Engineer: The target is a DUF7674 domain-containing protein from Sphingobacteriaceae: METKVIKTIREWLPQVIHEQICDDYTALQSLAGYFLQHIHGDEDQQAMAIEAAQIVNILYLNGKLHDKNAIENEFLSIIANEETPKSLKKHLAFFPKELRQVYLKTIIEN

The starting binder is this nanobody, numbered sequentially along its chain: QVQLVESGGGLVQAGGSLRLSCAASGFTFPTYITYWYRQAPGKEREWVAAIISSSGKTEYADSVKGRFTISRDNAKNTVYLQMNSLKPEDTAVYYCYVNSLGDYWGQGTQVTVSA

Backbone model:
Amino acid sequence: METKVIKTIREWLPQVIHEQICDDYTALQSLAGYFLQHIHGDEDQQAMAIEAAQIVNILYLNGKLHDKNAIENEFLSIIANEETPKSLKKHLAFFPKELRQVYLKTIIEN
Amino acid sequence: QVQLVESGGGLVQAGGSLRLSCAASGFTFPTYITYWYRQAPGKEREWVAAIISSSGKTEYADSVKGRFTISRDNAKNTVYLQMNSLKPEDTAVYYCYVNSLGDYWGQGTQVTVSA
């Protein structure tokens, strides 16, 4: 059965869901890669990264504890590992308010 | 500059309907999702619904699914929240919100649902 996380990502960004993806963890990892791929590009590519972050924000707002933990570990932590002091301020602007607060906590704990 | 103006709030009896509007300016499609939030007295702001400007795809908080409908009129750059089957617990100030490399909130519109 398809989870709500996979279903939502497939509806909004089907190109992120490859045939190998069968669980929430790998789906969120793929979405993190998509975000990182686009965040450094031109304005159109950055809009794609913004959209990915907002999809994750909606999943977080609607999620149970398991969903929230998966997003933190498999999306936010992956992006946090790529952050530098120079990139952080710019990248925070790409996150809606709720996800931004969780991301800052992730950065501090790493 | 992004500006958001809500309207359409008011007093309505339980079981009634109300339609909120959020008129937006100062940004271009399709990069933004428009959200509705609400805040009851003494409570934190809570998310209600969202619509992506380009595709029109929507999502809803569980508490409002089946009763509220978010929609968009691209020609007017306006997002609507149609609220049906209203309950007293829906009483709140309703805000529209956009993240556009920063947080943008409207001023809010009061919705009061009497028993």
């Amino acid at each position: 059965m398809e989870t709500k996380v996979i279903k939502t990502i497939r509806e909004w960004l089907p190109q992120v869901i490859h045939e190998q993806i069968c669980d929430d963890y790998t789906a969120l990892q793929s979405l993190a890669g998509y975000f990182l791929q686009h965040i450094h590009g031109d304005e159109d590519q950055q809009a794609m990264a913004i959209e990915a972050a907002q999809i994750v924000n909606i999943l977080y707002l609607n999620g149970k504890l398991h969903d929230k933990n998966a997003i933190e570990n498999e999306f936010l932590s992956i992006i946090a590992n790529e952050e530098t002091p120079k990139s952080l301020k710019k990248h925070l602007a790409f996150f809606p308010k709720e996800l931004r607060q969780v991301y800052l906590k992730t950065i501090i704990e790493n | 500059q992004v500006q958001l103006v809500e309207s359409g709030g008011g007093l309505v009896q339980a079981g009634g309907s109300l339609r909120l509007s959020c008129a937006a300016s100062g940004f271009t499609f399709p990069t933004y999702i428009t959200y509705w939030y609400r805040q009851a007295p003494g409570k934190e702001r809570e998310w209600v619904a969202a619509i992506i400007s380009s595709s029109g795809k929507t999502e809803y908080a569980d508490s409002v699914k089946g009763r509220f409908t978010i929609s968009r009129d691209n020609a007017k750059n306006t997002v609507y929240l149609q609220m049906n089957s209203l309950k007293p617990e829906d009483t709140a100030v309703y805000y529209c919100y956009v993240n556009s490399l920063g947080d943008y909130w409207g001023q809010g519109t009061q919705v009061t649902v009497s028993a």

Analyst: Every structure and binding outcome here comes from computational prediction, not from measurement.

Engineer: The first variant has phenylalanine in place of Gly102, a binder CDR3 residue that only grazes the target's Ala93. Summarise the predicted consequence for binding.

Analyst: Greatly reduced binding, with no reliable model of the complex. The loop may lack room for a ring, or may need a backbone shape that glycine adopts easily.

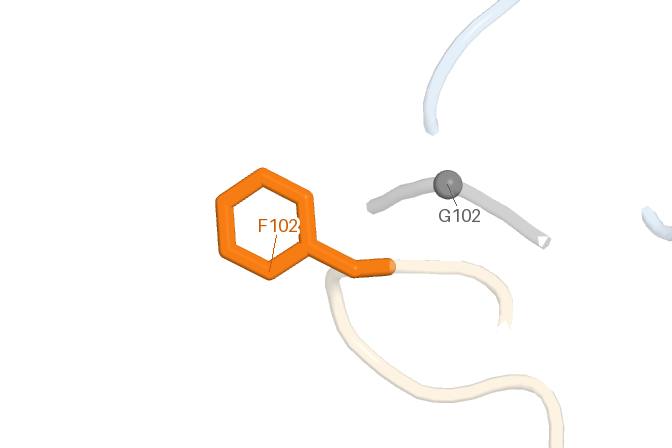
Phenylalanine in place of Gly102, with no target residue near enough to draw; close-ups show old side chains gray, new ones orange and target residues blue. Here and below, any dashes link polar atoms that lie close in one sampled model; the text counts only contacts that most of the models share.

Engineer: Would you keep or drop a variant with valine in place of that same Gly102?

Analyst: Drop it; predicted binding suffers. Valine makes no lasting contact with the target, and the binder's Asn99 loses its hydrogen bond to the backbone of target Phe95. Both replacements restrict the backbone, which suggests that glycine helps the loop position its neighbours.

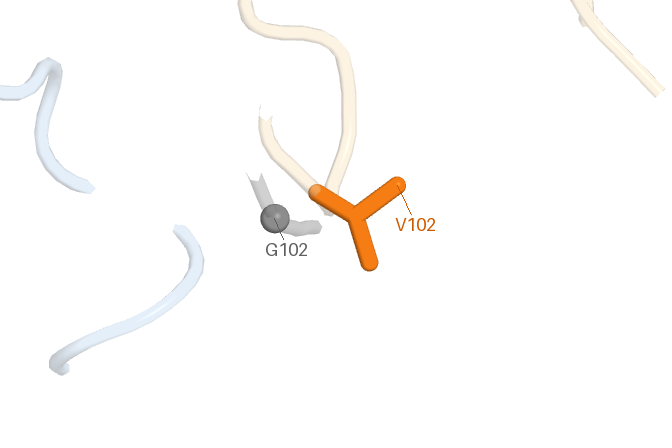
Valine in place of Gly102, with no target residue within drawing range.

Engineer: Asp103 in CDR3 forms a salt bridge with the target's Arg100. Does tyrosine in place of Asp103 leave predicted affinity intact?

Analyst: No, it drops sharply, and the binder's placement becomes uncertain. A neutral, bulky ring cannot supply the negative charge that pairs with arginine, which probably accounts for the loss.

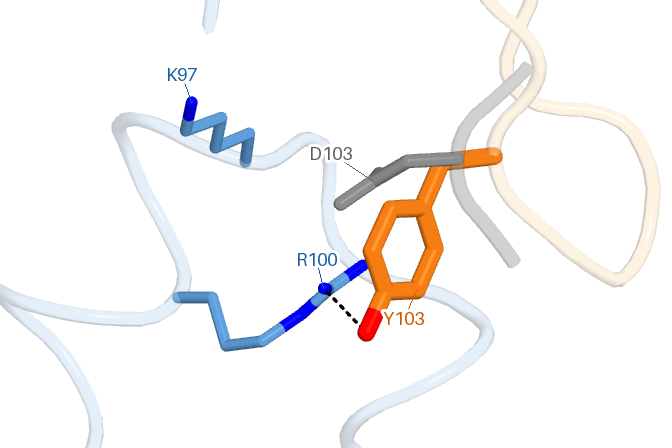
Tyrosine in place of Asp103, with target Lys97 and Arg100.

Engineer: Lys57 in CDR2 rests against the target's Glu11 and Trp12. What is the expected affinity change with valine in place of Lys57?

Analyst: None to speak of. Valine still meets Trp12 but no longer touches Glu11, so the lysine's charge and reach seem to add little. The starting sequence remains the best design so far.

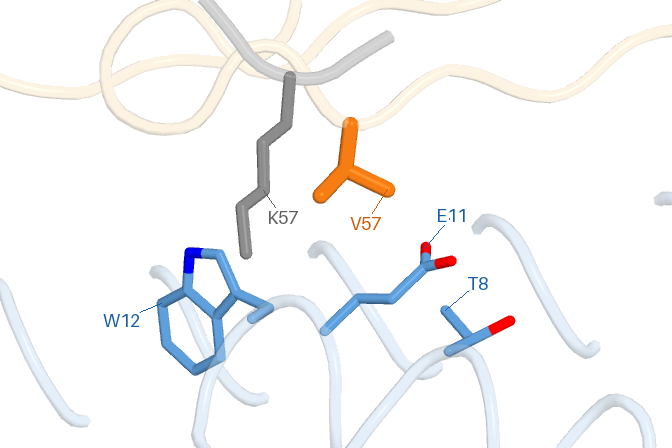
Valine in place of Lys57, with target Thr8, Glu11 and Trp12.

Engineer: Next come arginine in place of Ser54 and leucine in place of Asn99. Ser54, in CDR2, has no stable target contact. Asn99, in CDR3, hydrogen-bonds to the target's Phe95 backbone, lies against Pro96, and bonds to Gln54 through its own backbone. Summarise the predicted effect.

Analyst: Much weaker binding, with no dependable pose. Leucine's side chain cannot hydrogen-bond as asparagine's does, which is a plausible cause, but this pair doesn't separate the two mutations.

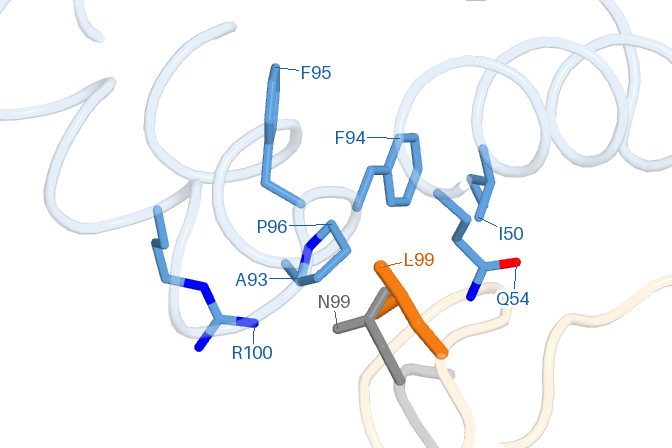
Leucine in place of Asn99, with target residues including Gln54, Phe95 and Pro96.

Engineer: Now leucine in place of Asn99 comes with isoleucine in place of Leu101, a CDR3 residue that sits against the target's Ile50 and Phe94. Keep or drop?

Analyst: Drop it; predicted binding suffers badly, and no convincing complex forms. Both variants with Leu99 fare alike, adding to the suspicion that the asparagine matters, though isoleucine's branching near the backbone could also disturb the loop.

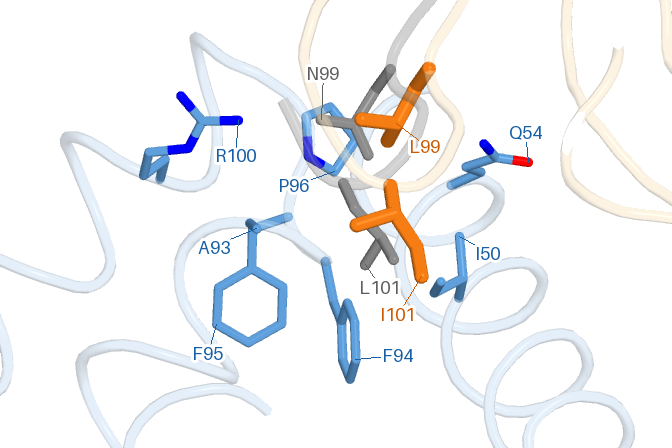
Leucine in place of Asn99, from the variant with isoleucine in place of Leu101, with target Ile50, Gln54, Phe94 and Phe95 among the residues drawn.

Engineer: Ile33 in CDR1 contacts the target's Trp12 and Gln54, and its backbone hydrogen-bonds to Gln54. Does tyrosine in place of Ile33 leave affinity intact?

Analyst: Yes, predicted affinity is essentially intact. Tyrosine keeps the packing and also reaches target Ile58, but the backbone hydrogen bond is gone. Gain and loss may cancel, and the mutation isn't carried forward.

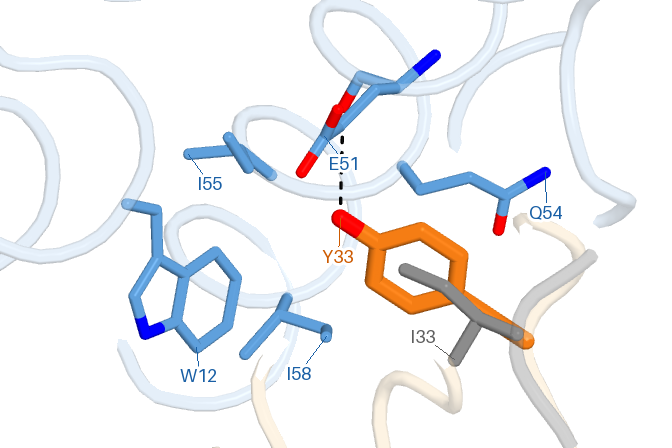
Tyrosine in place of Ile33, with target residues including Trp12, Gln54 and Ile58.

Engineer: Tyr97 in CDR3 hydrogen-bonds to the backbone of the target's Lys97. What affinity change is expected with isoleucine in place of Tyr97, plus serine in place of Leu101, the residue against target Ile50 and Phe94?

Analyst: A large decrease, with no trustworthy pose. Isoleucine lacks tyrosine's hydroxyl, and serine offers little to a hydrophobic patch. Either could be responsible.

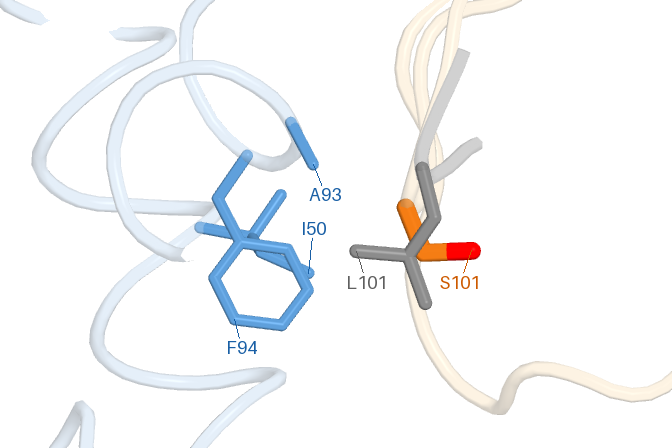
Serine in place of Leu101, with target Ile50, Ala93 and Phe94.

Engineer: Take methionine in place of Tyr97 alone, again at the bond to the target's Lys97 backbone. Summarise the predicted consequence.

Analyst: Severely reduced binding; the model cannot place the binder with confidence. This isolates the position. Flexible methionine presumably cannot stand in for a rigid ring that holds a hydroxyl against the target's backbone.

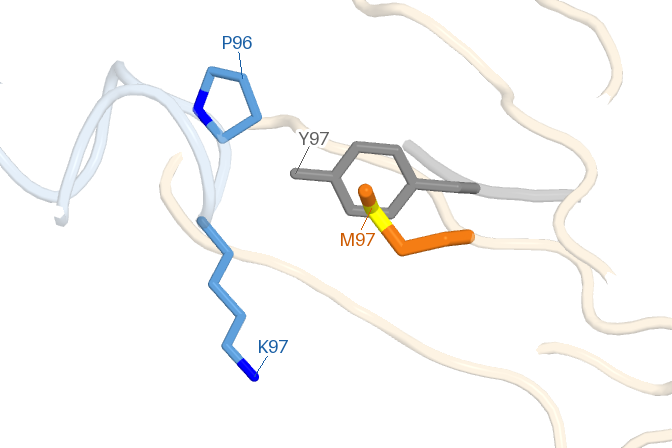
Methionine in place of Tyr97, with target Pro96 and Lys97.

Engineer: Would you keep tryptophan in place of Tyr97 together with glycine in place of Asp103? The original residues bond to the target's Lys97 backbone and Arg100, respectively.

Analyst: Drop it; predicted binding falls steeply, again without a settled pose. Tryptophan is aromatic but holds its hydrogen-bond donor elsewhere, and glycine cannot form a salt bridge. Their shares of the loss can't be separated.

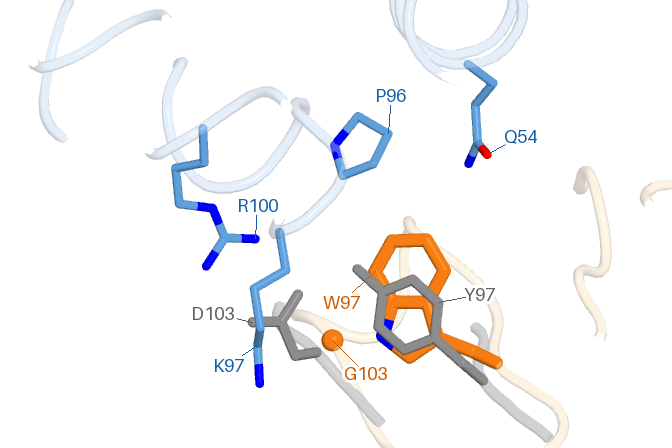
Tryptophan in place of Tyr97 and glycine in place of Asp103, with target Gln54, Pro96, Lys97 and Arg100.

Engineer: Does phenylalanine in place of Leu101, the residue touching target Ile50 and Phe94, leave affinity intact?

Analyst: No, predicted affinity actually increases. The ring keeps both contacts and extends to the target's Glu43 and Gln46. The binder's Asn99 and Gly102 also gain hydrogen bonds to the backbone of target Ala93. The larger side chain probably covers this patch more fully and seats the loop better. This becomes the best design so far.

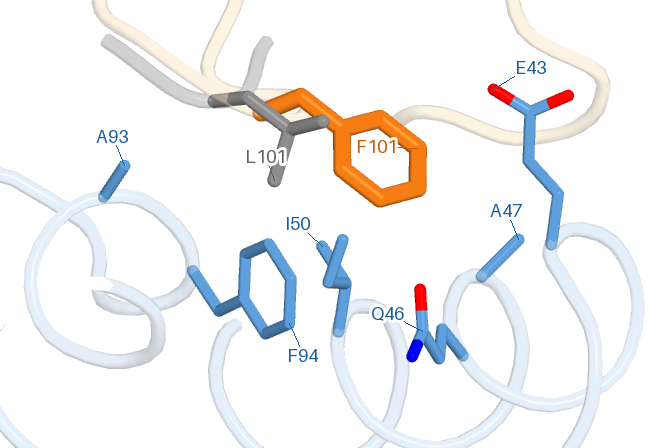
Phenylalanine in place of Leu101, with target residues including Glu43, Gln46, Ile50 and Phe94.

Engineer: In that design, Tyr35 of CDR1 lies against the target's Gln54 and Ile58. What is the expected affinity change with serine in place of Tyr35?

Analyst: A steep decrease, and the pose becomes unreliable. Serine keeps a hydroxyl but is probably far too short to reach the target helix, leaving a gap where the ring sat.

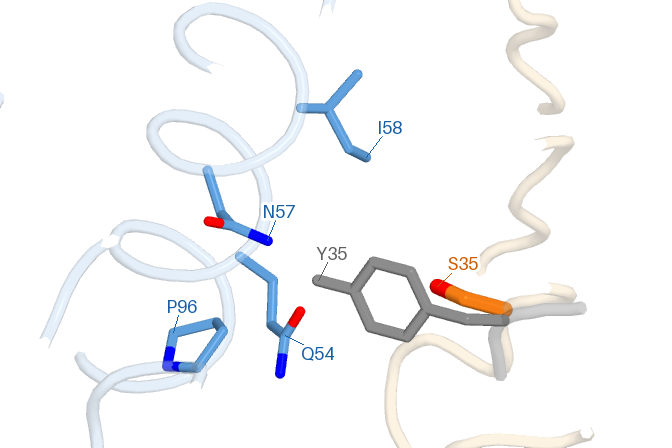
Serine in place of Tyr35, with target Gln54, Asn57, Ile58 and Pro96.

Engineer: Ile52 in CDR2 touches the target's Trp12 and Glu51. Summarise the predicted effect of serine in place of Ile52.

Analyst: Enhanced binding. Serine touches only Trp12, and the binder also loses the packing of Thr31 on target Glu51 and of Tyr35 on target Ile58. The contacts don't explain the gain, though a small polar residue may suit the acidic neighbourhood better. The best design so far now carries Ser52 and Phe101.

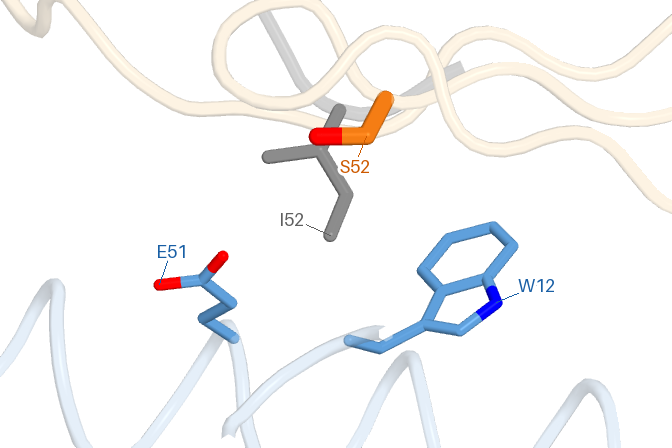
Serine in place of Ile52, with target Trp12 and Glu51.

Engineer: Tyr35 now hydrogen-bonds to the target's Asn57. Would you keep or drop leucine in place of Tyr35?

Analyst: Drop it; predicted binding is far poorer. Leucine only brushes Asn57, and the binder's framework Trp105 loses contact with target Lys97. Taken with the serine variant, this suggests that neither a hydroxyl nor hydrophobic bulk is enough without tyrosine's reach.

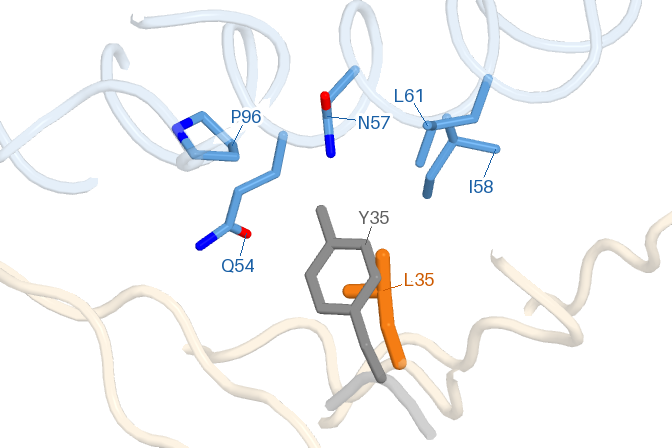
Leucine in place of Tyr35, with target residues including Gln54, Asn57 and Ile58.

Engineer: Ala50 in CDR2 meets the target's Ile58, while Phe101 covers target Glu43, Gln46, Ala47, Ile50 and Phe94. Does tyrosine in place of Ala50, with valine in place of Phe101, leave affinity intact?

Analyst: No, predicted affinity drops heavily, and no credible pose emerges. Tyrosine may crowd a space that fits alanine, while valine is probably too short to span the ring's patch. Neither is tested alone.

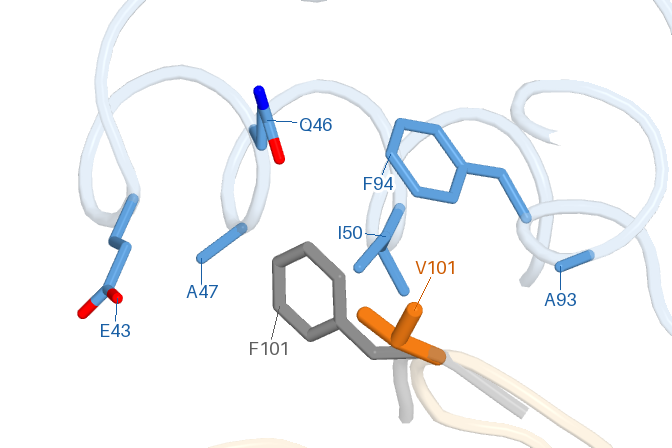
Valine in place of Phe101, with target residues including Glu43, Ile50 and Phe94.

Engineer: What change is expected from lysine in place of Ile33, plus isoleucine in place of Phe101? Ile33 now contacts target Trp12, Gln54 and Ile58, with its backbone bond to Gln54, and Phe101 covers the same patch as before.

Analyst: A large decrease in affinity, with the binder's position unresolved. Lysine brings a charge to a fairly hydrophobic spot, and isoleucine has less reach than phenylalanine. Either or both may be to blame.

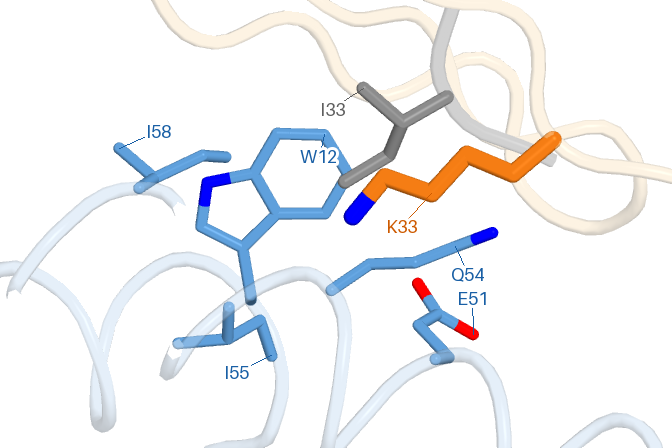
Lysine in place of Ile33, with target residues including Trp12, Gln54 and Ile58.

Engineer: Consider arginine in place of Ser54, which now just skims the target's Glu51, with lysine in place of Phe101, the ring spanning target Glu43 to Phe94. Summarise the predicted consequence.

Analyst: Enhanced binding. Arg54 forms a salt bridge with target Glu51, and Lys101 forms one with Glu43 while still resting on Phe94. In CDR1, Phe29 gains contact with target Gln46 and Ile50, and Tyr32 with Glu51, although Ile33 loses its backbone bond to Gln54.

Positive charges plausibly suit this acidic helix, but neither mutation can take the credit alone. Arg54's presence here also points toward Leu99 as the trouble in their earlier pairing, albeit in a different background. Both mutations join the best design so far.

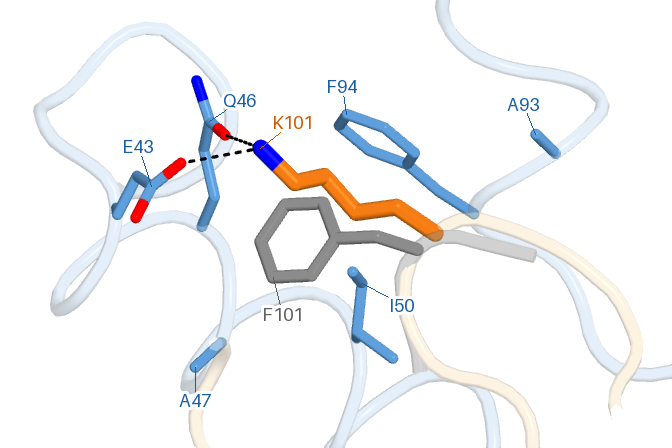
Lysine in place of Phe101, with target residues including Glu43, Ile50 and Phe94.

Engineer: Would you keep valine in place of Ile33, which touches target Trp12 and Gln54, together with histidine in place of Lys101, which pairs with Glu43 and lies on Phe94?

Analyst: Drop it; predicted binding suffers. Valine retains only Gln54, and histidine contacts Ile50 and Phe94 without the salt bridge. The binder's Phe29 loses target Glu43, Gln46 and Ala47, while Tyr32 gains Ile50 and Tyr35 gains Leu61. Shorter side chains and the lost charge probably outweigh those gains, though the two mutations aren't separated.

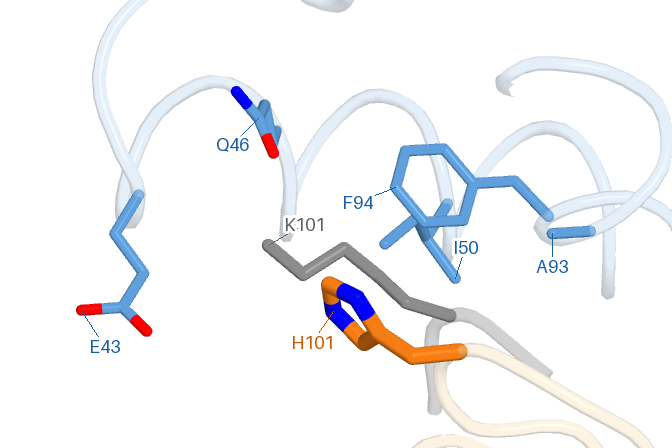
Histidine in place of Lys101, with target residues including Glu43, Ile50 and Phe94.

Engineer: Which design is best overall?

Analyst: The one with serine in place of Ile52, arginine in place of Ser54 and lysine in place of Leu101. Its modelled interface is confident, and it is predicted to bind far better than the start: QVQLVESGGGLVQAGGSLRLSCAASGFTFPTYITYWYRQAPGKEREWVAAISSRSGKTEYADSVKGRFTISRDNAKNTVYLQMNSLKPEDTAVYYCYVNSKGDYWGQGTQVTVSA

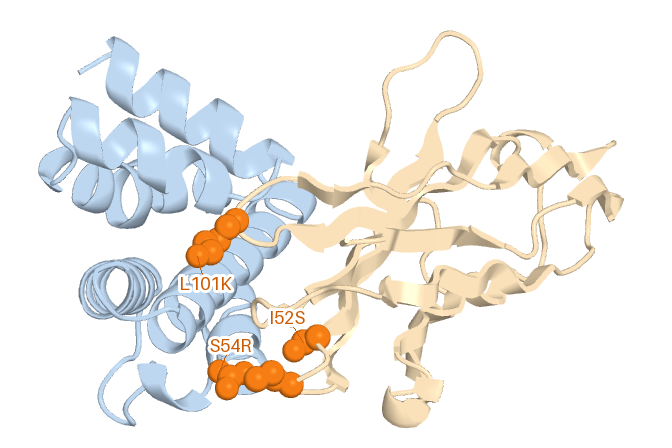
The final complex, with the target pale blue, the binder pale orange and side chains that differ from the start as orange spheres.

Engineer: What does this target want from a binder?

Analyst: The predictions favor a CDR3 that grips the target from Ala93 to Arg100: Tyr97 and Asn99 bonding to its backbone, glycine at 102, and Asp103 pairing with Arg100. They also favor Tyr35 reaching the helix around target Asn57. Framework residues Tyr37, Trp47 and Trp105 add contacts, but go untested.

At binder position 101, a side chain with reach does best: phenylalanine for packing, or lysine alongside Arg54, the pair meeting target Glu43 and Glu51. Near target Trp12, serine is preferred to isoleucine at binder position 52, while 33 accepts tyrosine and 57 accepts valine.

The predictions argue against bulk at 102, shortening Tyr35, or removing the polar groups of Tyr97, Asn99 and Asp103. Isoleucine, valine, serine and histidine at 101 also fare poorly, though, like leucine at 99, they appear only alongside another mutation.